# A minibinder against a DUF1499 domain-containing protein

The binder covered a stretch of helix and neighbouring loops on a DUF1499 domain-containing protein from an uncultured Rubrobacteraceae bacterium. This surface combined acidic, basic and hydrophobic side chains. All structures and binding outcomes described here were computed, not measured.

Target sequence: MKELLPDPRRLSSASTGRTYPVEAEKLGRIVEEAIGELLGWALTGSSETKVRAFRKSRFPGLTHDVTVNLTPSPAGAHTNTRAEFRSASRVGLPEFGQNRRNLDELMAEIHRKLTG

Starting binder, 93 residues: MSEAKITEEIVISKIKKISDNKNLSKKEKRKEFKKVLEILLDFLNKEIKKGKLSMEKAQDAVDELAKKLREGVLDAKEKVELVKKKFFELFGN

Here is the predicted structure of the unmutated complex.
């Protein structure tokens, strides 16, 4: 009866993907800059294909781990990069919508930096 | 002087120093404003744990400050006035 009861694991994480019209190296730098400027976020690691961070909730100060996996998007003449975003609570309790809001916050800042 | 008033004055002083620092780029100023907001957040967390402050009101105030201090829309005076306004809404002074 999985469809009648929400899966607690779905409530403790969120993920989404988006393709951006920039090279992976540039997108990675933009993600790192966004993380460095957003309140409650801290960068914890970075490589050519992955950016890691945590985000601490304002009240209470619960911590979520965020990862962004960057894959150059092949196919054709366009410079594209696929970004796979994931936010997960360190405590496995349901946090209705907070992981999604974390991703929305990060993606909005990435968008602002790409258009500014 | 109350802890809230002391914290307000510290935050305002730091906003003025950051805004007046001609050696910082806009990007660097945004990072410095983030640090100032972390001080405020630590204080508000303590007040919430004491039961003296609504978590919802504190979150609304911090979210607005985090957005508006980072954006280039407000000048230094307007940023200071916004901080004063939020402290009054939260603490009555």
């Amino acid at each position: 009866m999985k469809e009648l009861l929400p899966d607690p694991r779905r409530l403790s994480s969120a993920s989404t993907g988006r393709t951006y019209p920039v090279e992976a190296e540039k997108l990675g730098r933009i993600v790192e800059e966004a993380i460095g400027e957003l309140l409650g976020w801290a960068l914890t690691g970075s490589s050519e294909t992955k950016v890691r961070a945590f985000r601490k909730s304002r009240f209470p100060g619960l911590t979520h781990d965020v990862t962004v996996n960057l894959t150059p998007s092949p196919a054709g003449a366009h410079t594209n990069t696929r970004a796979e975003f994931r936010s997960a609570s360190r405590v496995g309790l349901p946090e209705f919508g907070q992981n999604r809001r974390n991703l929305d916050e990060l993606m909005a800042e990435i968008h602002r930096k790409l258009t500014g | 002087m109350s802890e809230a008033k002391i914290t307000e004055e510290i935050v305002i002083s730091k906003i003025k120093k950051i805004s007046d620092n001609k050696n910082l780029s806009k990007k660097e100023k945004r990072k410095e404003f983030k640090k100032v907001l972390e001080i405020l957040l630590d204080f508000l967390n303590k007040e919430i744990k004491k039961g003296k402050l609504s978590m919802e009101k504190a979150q609304d105030a911090v979210d607005e400050l985090a957005k508006k201090l980072r954006e280039g829309v407000l000048d230094a005076k307007e940023k200071v006035e916004l901080v004063k306004k939020k402290f009054f809404e939260l603490f009555g002074n």

The binder's second helix ran from the target's Glu33 and Glu37, past Leu39, to a loop bearing Arg58 and Phe59. Its third helix lay alongside and reached the target's Glu109. Each trial mutated the template, meaning the best design so far.

## The ends of the second helix

Trial 1 made N45K. The binder's Asn45 had hydrogen-bonded to the backbone of the target's Arg58 and rested against Phe59. Predicted binding was on par with that of the template, which stayed unchanged. Lysine kept the Phe59 contact without the hydrogen bond, suggesting that this bond contributed little.

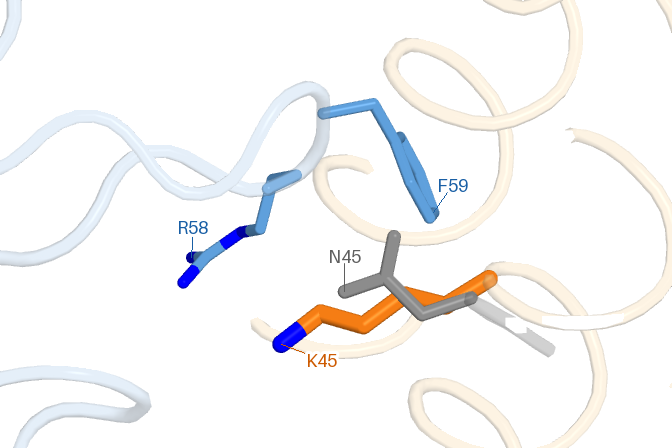
N45K beside Arg58 and Phe59, with the old side chain gray, the new one orange and target residues blue. Throughout, dashed lines are the polar contacts of just the one model drawn; the description keeps to bonds found in a majority of the models.

Trial 2 made K27S/N45K, adding a mutation at the binder's Lys27, which had packed against the target's Glu33 and formed a salt bridge with it. The variant ranked far higher for predicted binding and became the template. Ser27 hydrogen-bonded to both Glu33 and Glu37, while Lys45 again touched Phe59. Since N45K alone had been neutral, the gain probably came from serine. A short hydroxyl side chain can engage nearby carboxylates without the cost of immobilizing a flexible lysine.

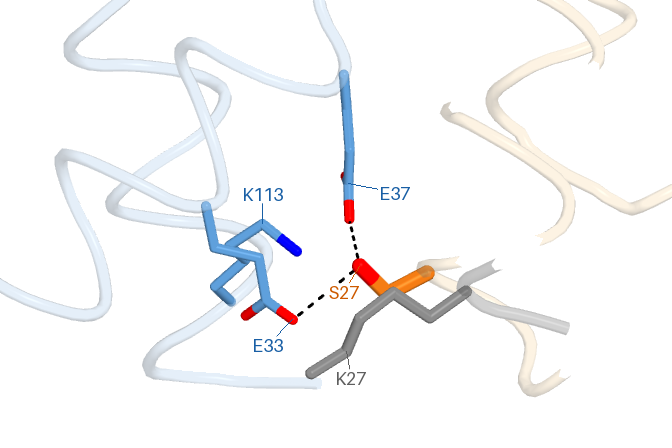
K27S near the target's Glu33, Glu37 and Lys113.

## The acidic patch and the hydrophobic loops

Trial 3 made S27G/A58T. The binder's Ser27 had bonded to those glutamates, and its Ala58 had touched the target's Phe59. The variant was predicted to associate far less readily than the template, and no reliable complex emerged. Glycine lacks the hydroxyl and threonine may have crowded the ring, so either could have been responsible.

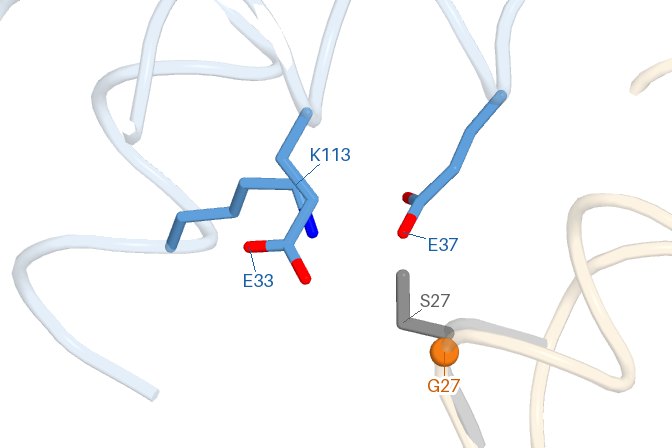
S27G, overlaid on the template's pose, near the target's Glu33, Glu37 and Lys113.

Trial 4 made K31E/L37A/M55R. These binder positions had touched the target's Gly36 and Glu37, its Leu39, and its Phe59, respectively. Computed affinity came out far behind the template's, with no dependable placement. Each mutation had a plausible cost: an acid facing an acid, less cover for Leu39, and a charge in hydrophobic packing.

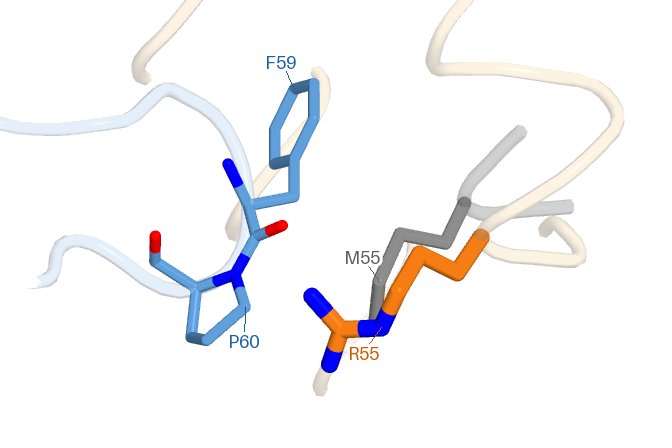
M55R, overlaid on the template's pose, beside the target's Phe59 and Pro60.

## A loop outside the interface

Trial 5 made N21D, at a binder loop residue with no steady target contact. The prediction showed parity in affinity, and the template was retained. Aspartate made no lasting contact either, so the added charge was probably too remote to matter.

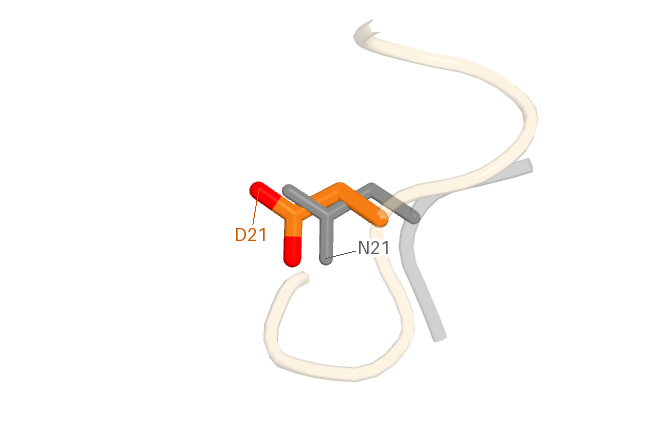
N21D, with no target residue close enough to draw.

## Around the target's Leu39, Arg58 and Phe59

Trial 6 made Q59L. The binder's Gln59 had lain against the target's Arg58 and Phe59. Predicted binding was far worse than the template's, and the binder's position became uncertain. Leucine branches closer to the backbone than glutamine and may have fitted poorly. Adding hydrophobicity beside an aromatic ring was evidently not enough.

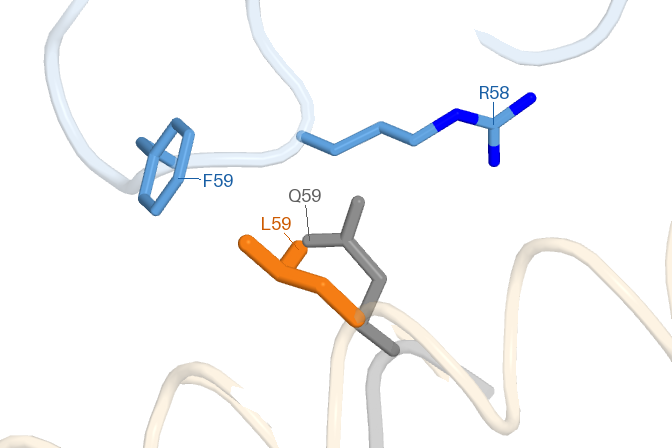
Q59L beside the target's Arg58 and Phe59.

Trial 7 made L37T, at the binder leucine that had packed against the target's Leu39. The variant ranked far below the template for predicted binding and yielded no trustworthy complex. Threonine is shorter, more polar and less suited to helices, so it probably supported this hydrophobic contact poorly.

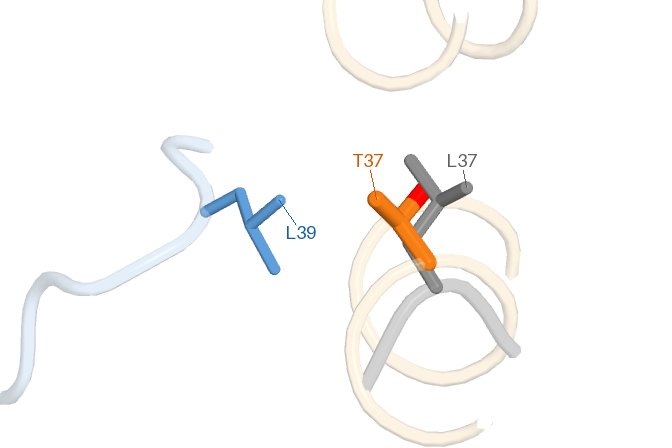
L37T, overlaid on the template's pose, beside the target's Leu39.

Trial 8 made L37A/V62I/A66S. The binder's Leu37 and Ala66 had both packed against the target's Leu39, while Val62 had only grazed Leu39 and Arg58. Modelled association was far weaker than the template's, with no convincing arrangement. Shortening Leu37 might have sufficed, given trial 7, but extra bulk at 62 or polarity at 66 could also have contributed.

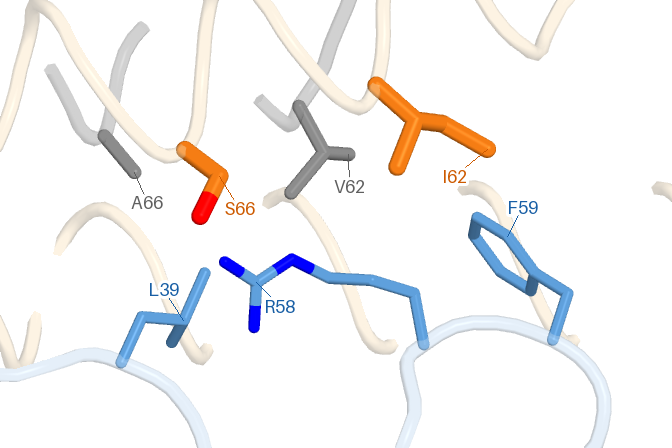
A66S and V62I, overlaid on the template's pose, near the target's Leu39, Arg58 and Phe59.

Trial 9 made E9N/L41M/E56Q. The binder's Leu41 had touched the target's Arg58 and Phe59, whereas Glu9 and Glu56 had no steady contacts. Predicted affinity came out ahead, and this variant became the template. Met41 kept leucine's partners and also reached Leu39, although the binder's Gln59 lost contact with Phe59. Asn9 and Gln56 remained off the interface. A flexible methionine bridging the target's loops was a plausible explanation, but the simultaneous removal of negative charges prevented a firm attribution.

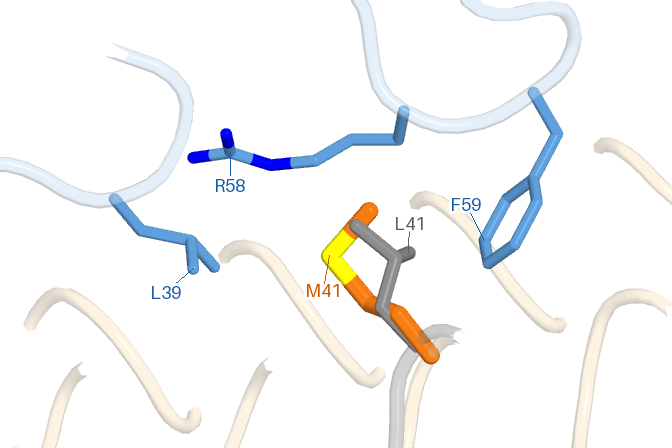
L41M among the target's Leu39, Arg58 and Phe59.

## Along the second helix

Trial 10 made S27E/K34E. The binder's Ser27 had hydrogen-bonded to the target's Glu37 in this template. Lys34 had bonded to the backbone of the target's Ile35, Gly36, Leu38 and Trp41, and packed against Glu37, Leu38 and Leu39. The prediction showed a large loss in affinity relative to the template, without a settled binding mode. Both new carboxylates probably faced repulsion, one from acidic side chains and the other from backbone carbonyls.

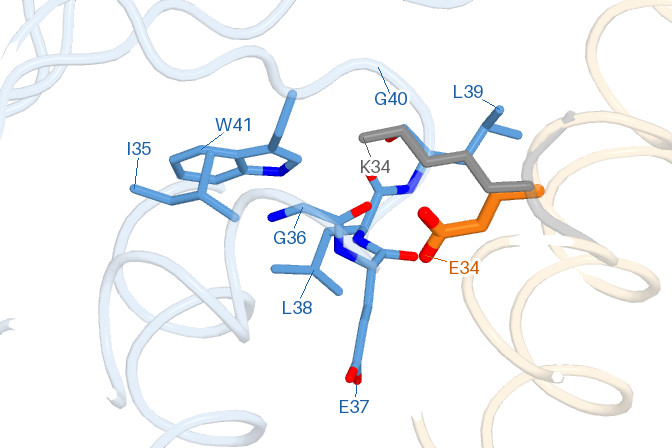
K34E, overlaid on the template's pose, beside the target's Ile35 through Trp41.

Trial 11 made K34W alone, replacing the same backbone-bonded lysine. Predicted binding was far worse than the template's, and no reliable complex formed. Lysine's ammonium group can donate hydrogen bonds in several directions, which suits the carbonyls exposed at a helix end. Tryptophan could hardly have reproduced this and was probably too bulky.

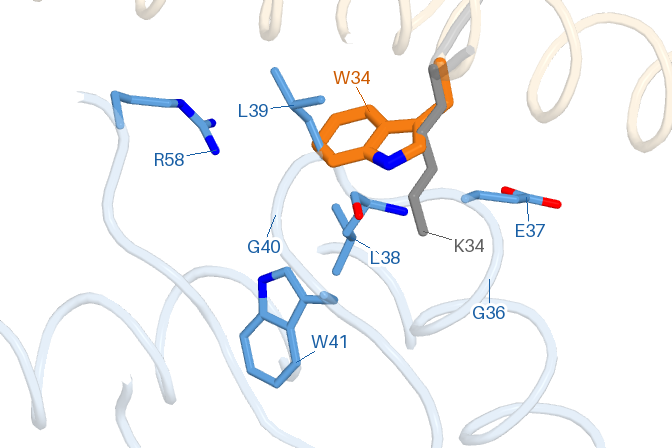
K34W, overlaid on the template's pose, near the target's Gly36 through Trp41 and Arg58.

Trial 12 made K31E/K45G/I48L. The binder's Lys31 had touched the target's Gly36 and Glu37, while Lys45 and Ile48 had rested on Phe59. The variant ranked far below the template for computed binding and could not be placed with certainty. Charge repulsion, a helix loosened by glycine and altered ring packing were all possible causes. As in trial 4, K31E was not tested alone.

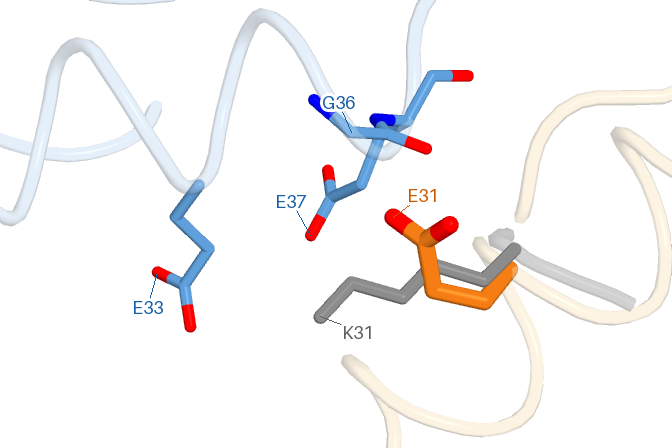
K31E, overlaid on the template's pose, near the target's Glu33, Gly36 and Glu37.

## Packing across the binder's face

Trial 13 made Q59A. The binder's Gln59 now touched only the target's Arg58. The variant was predicted to associate more readily and became the template. Alanine kept that contact, so no new interaction explained the gain. Taken with Q59L, the result suggested limited room here, and alanine may also have steadied the helix.

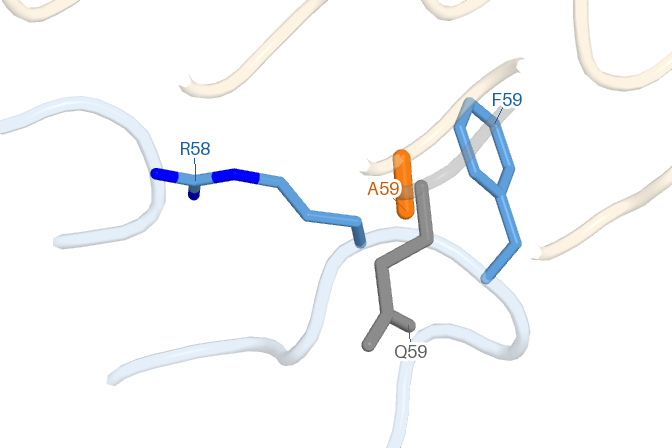
Q59A beside the target's Arg58 and Phe59.

Trial 14 made K34I, at the binder lysine that had bonded to the target's backbone and packed along Gly36 through Leu39. Computed affinity came out behind the template's. Isoleucine still touched Glu37, Leu38 and Leu39, but the backbone bonds disappeared, as did the bond from the binder's Ser27 to the target's Glu33. The loss was milder than with tryptophan, suggesting that a compact hydrophobic residue could fit without replacing lysine's polar role.

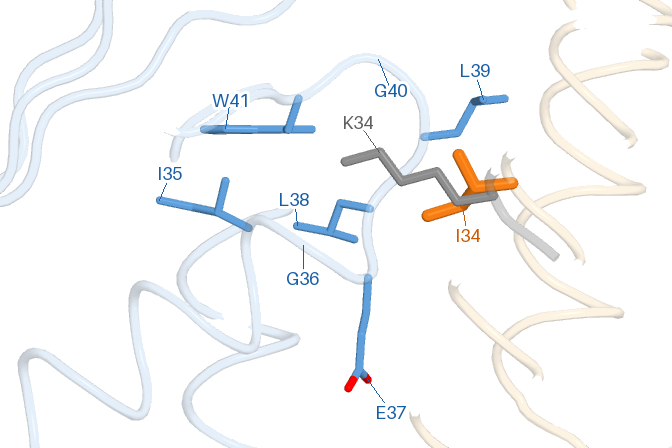
K34I beside the target's Ile35 through Trp41.

Trial 15 made M41Y. The binder's Met41 had spanned the target's Leu39, Arg58 and Phe59. The prediction showed a large drop in affinity from the template and no dependable pose. A rigid aromatic ring was probably too large for a space that had accepted leucine and methionine.

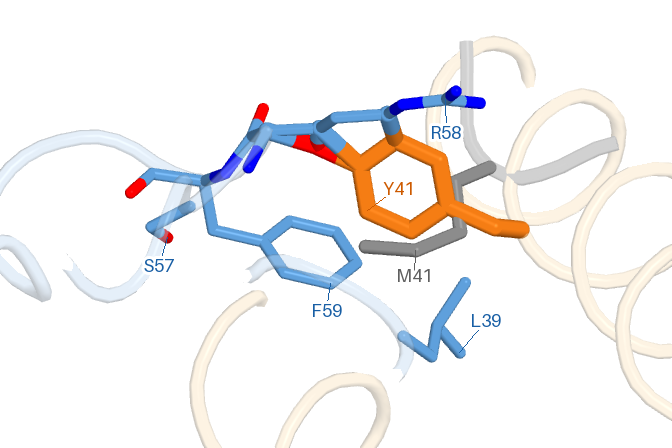
M41Y, overlaid on the template's pose, near the target's Leu39, Ser57, Arg58 and Phe59.

Trial 16 made V62L/D63T. The binder's Val62 had touched the target's Phe59, and Asp63 had formed a salt bridge with Arg58. Predicted binding was far worse than the template's, leaving the complex uncertain. Threonine removed the complementary charge and leucine may have crowded the ring, but their effects could not be separated.

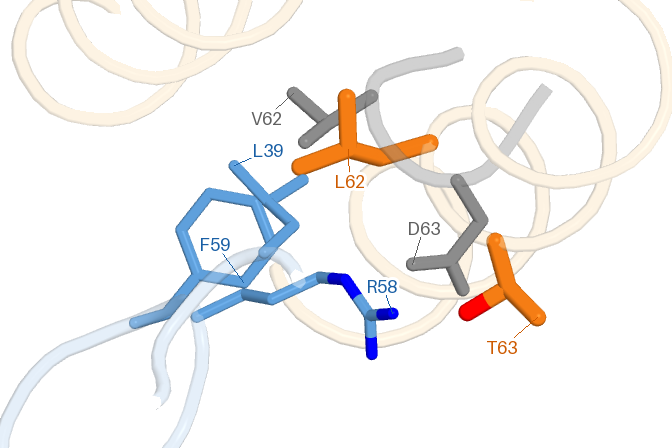
V62L and D63T near the target's Leu39, Arg58 and Phe59.

## What the target wants from a binder

The best design came from trial 13 and carried E9N/K27S/L41M/N45K/E56Q/Q59A. It was predicted to bind far better than the start, with a confidently modelled interface.

Final binder: MSEAKITENIVISKIKKISDNKNLSKSEKRKEFKKVLEILMDFLKKEIKKGKLSMQKAADAVDELAKKLREGVLDAKEKVELVKKKFFELFGN

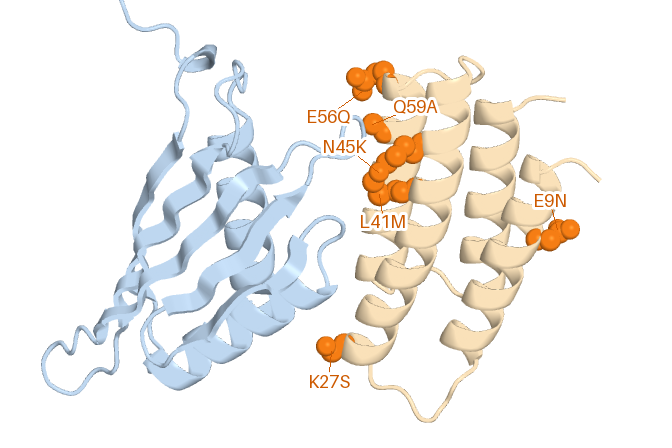
The final complex, with the target pale blue, the binder pale orange and side chains that differ from the start as orange spheres.

The predictions favored serine at binder position 27, bonding to the target's Glu33 and Glu37, and lysine at 34, bonding to the backbone at the helix end. They also favored leucine at 37 against the target's Leu39, a flexible aliphatic residue such as methionine at 41, and a small alanine at 59.

In the best model, the binder's Leu44, Lys45, Ile48, Met55, Ala58 and Val62 surrounded the target's Phe59, and Ala66 touched Leu39. The binder's Arg30, Asp63 and Arg70 formed salt bridges with the target's Glu37, Arg58 and Glu109, respectively. Apart from position 45, which accepted asparagine or lysine, none of these was tested individually.

The predictions argued against replacing Lys34, shortening Leu37, or placing tyrosine at 41 or leucine at 59. Less certainly, because those mutations came in combinations, they disfavored acids facing the target's acidic patch and the loss of Asp63.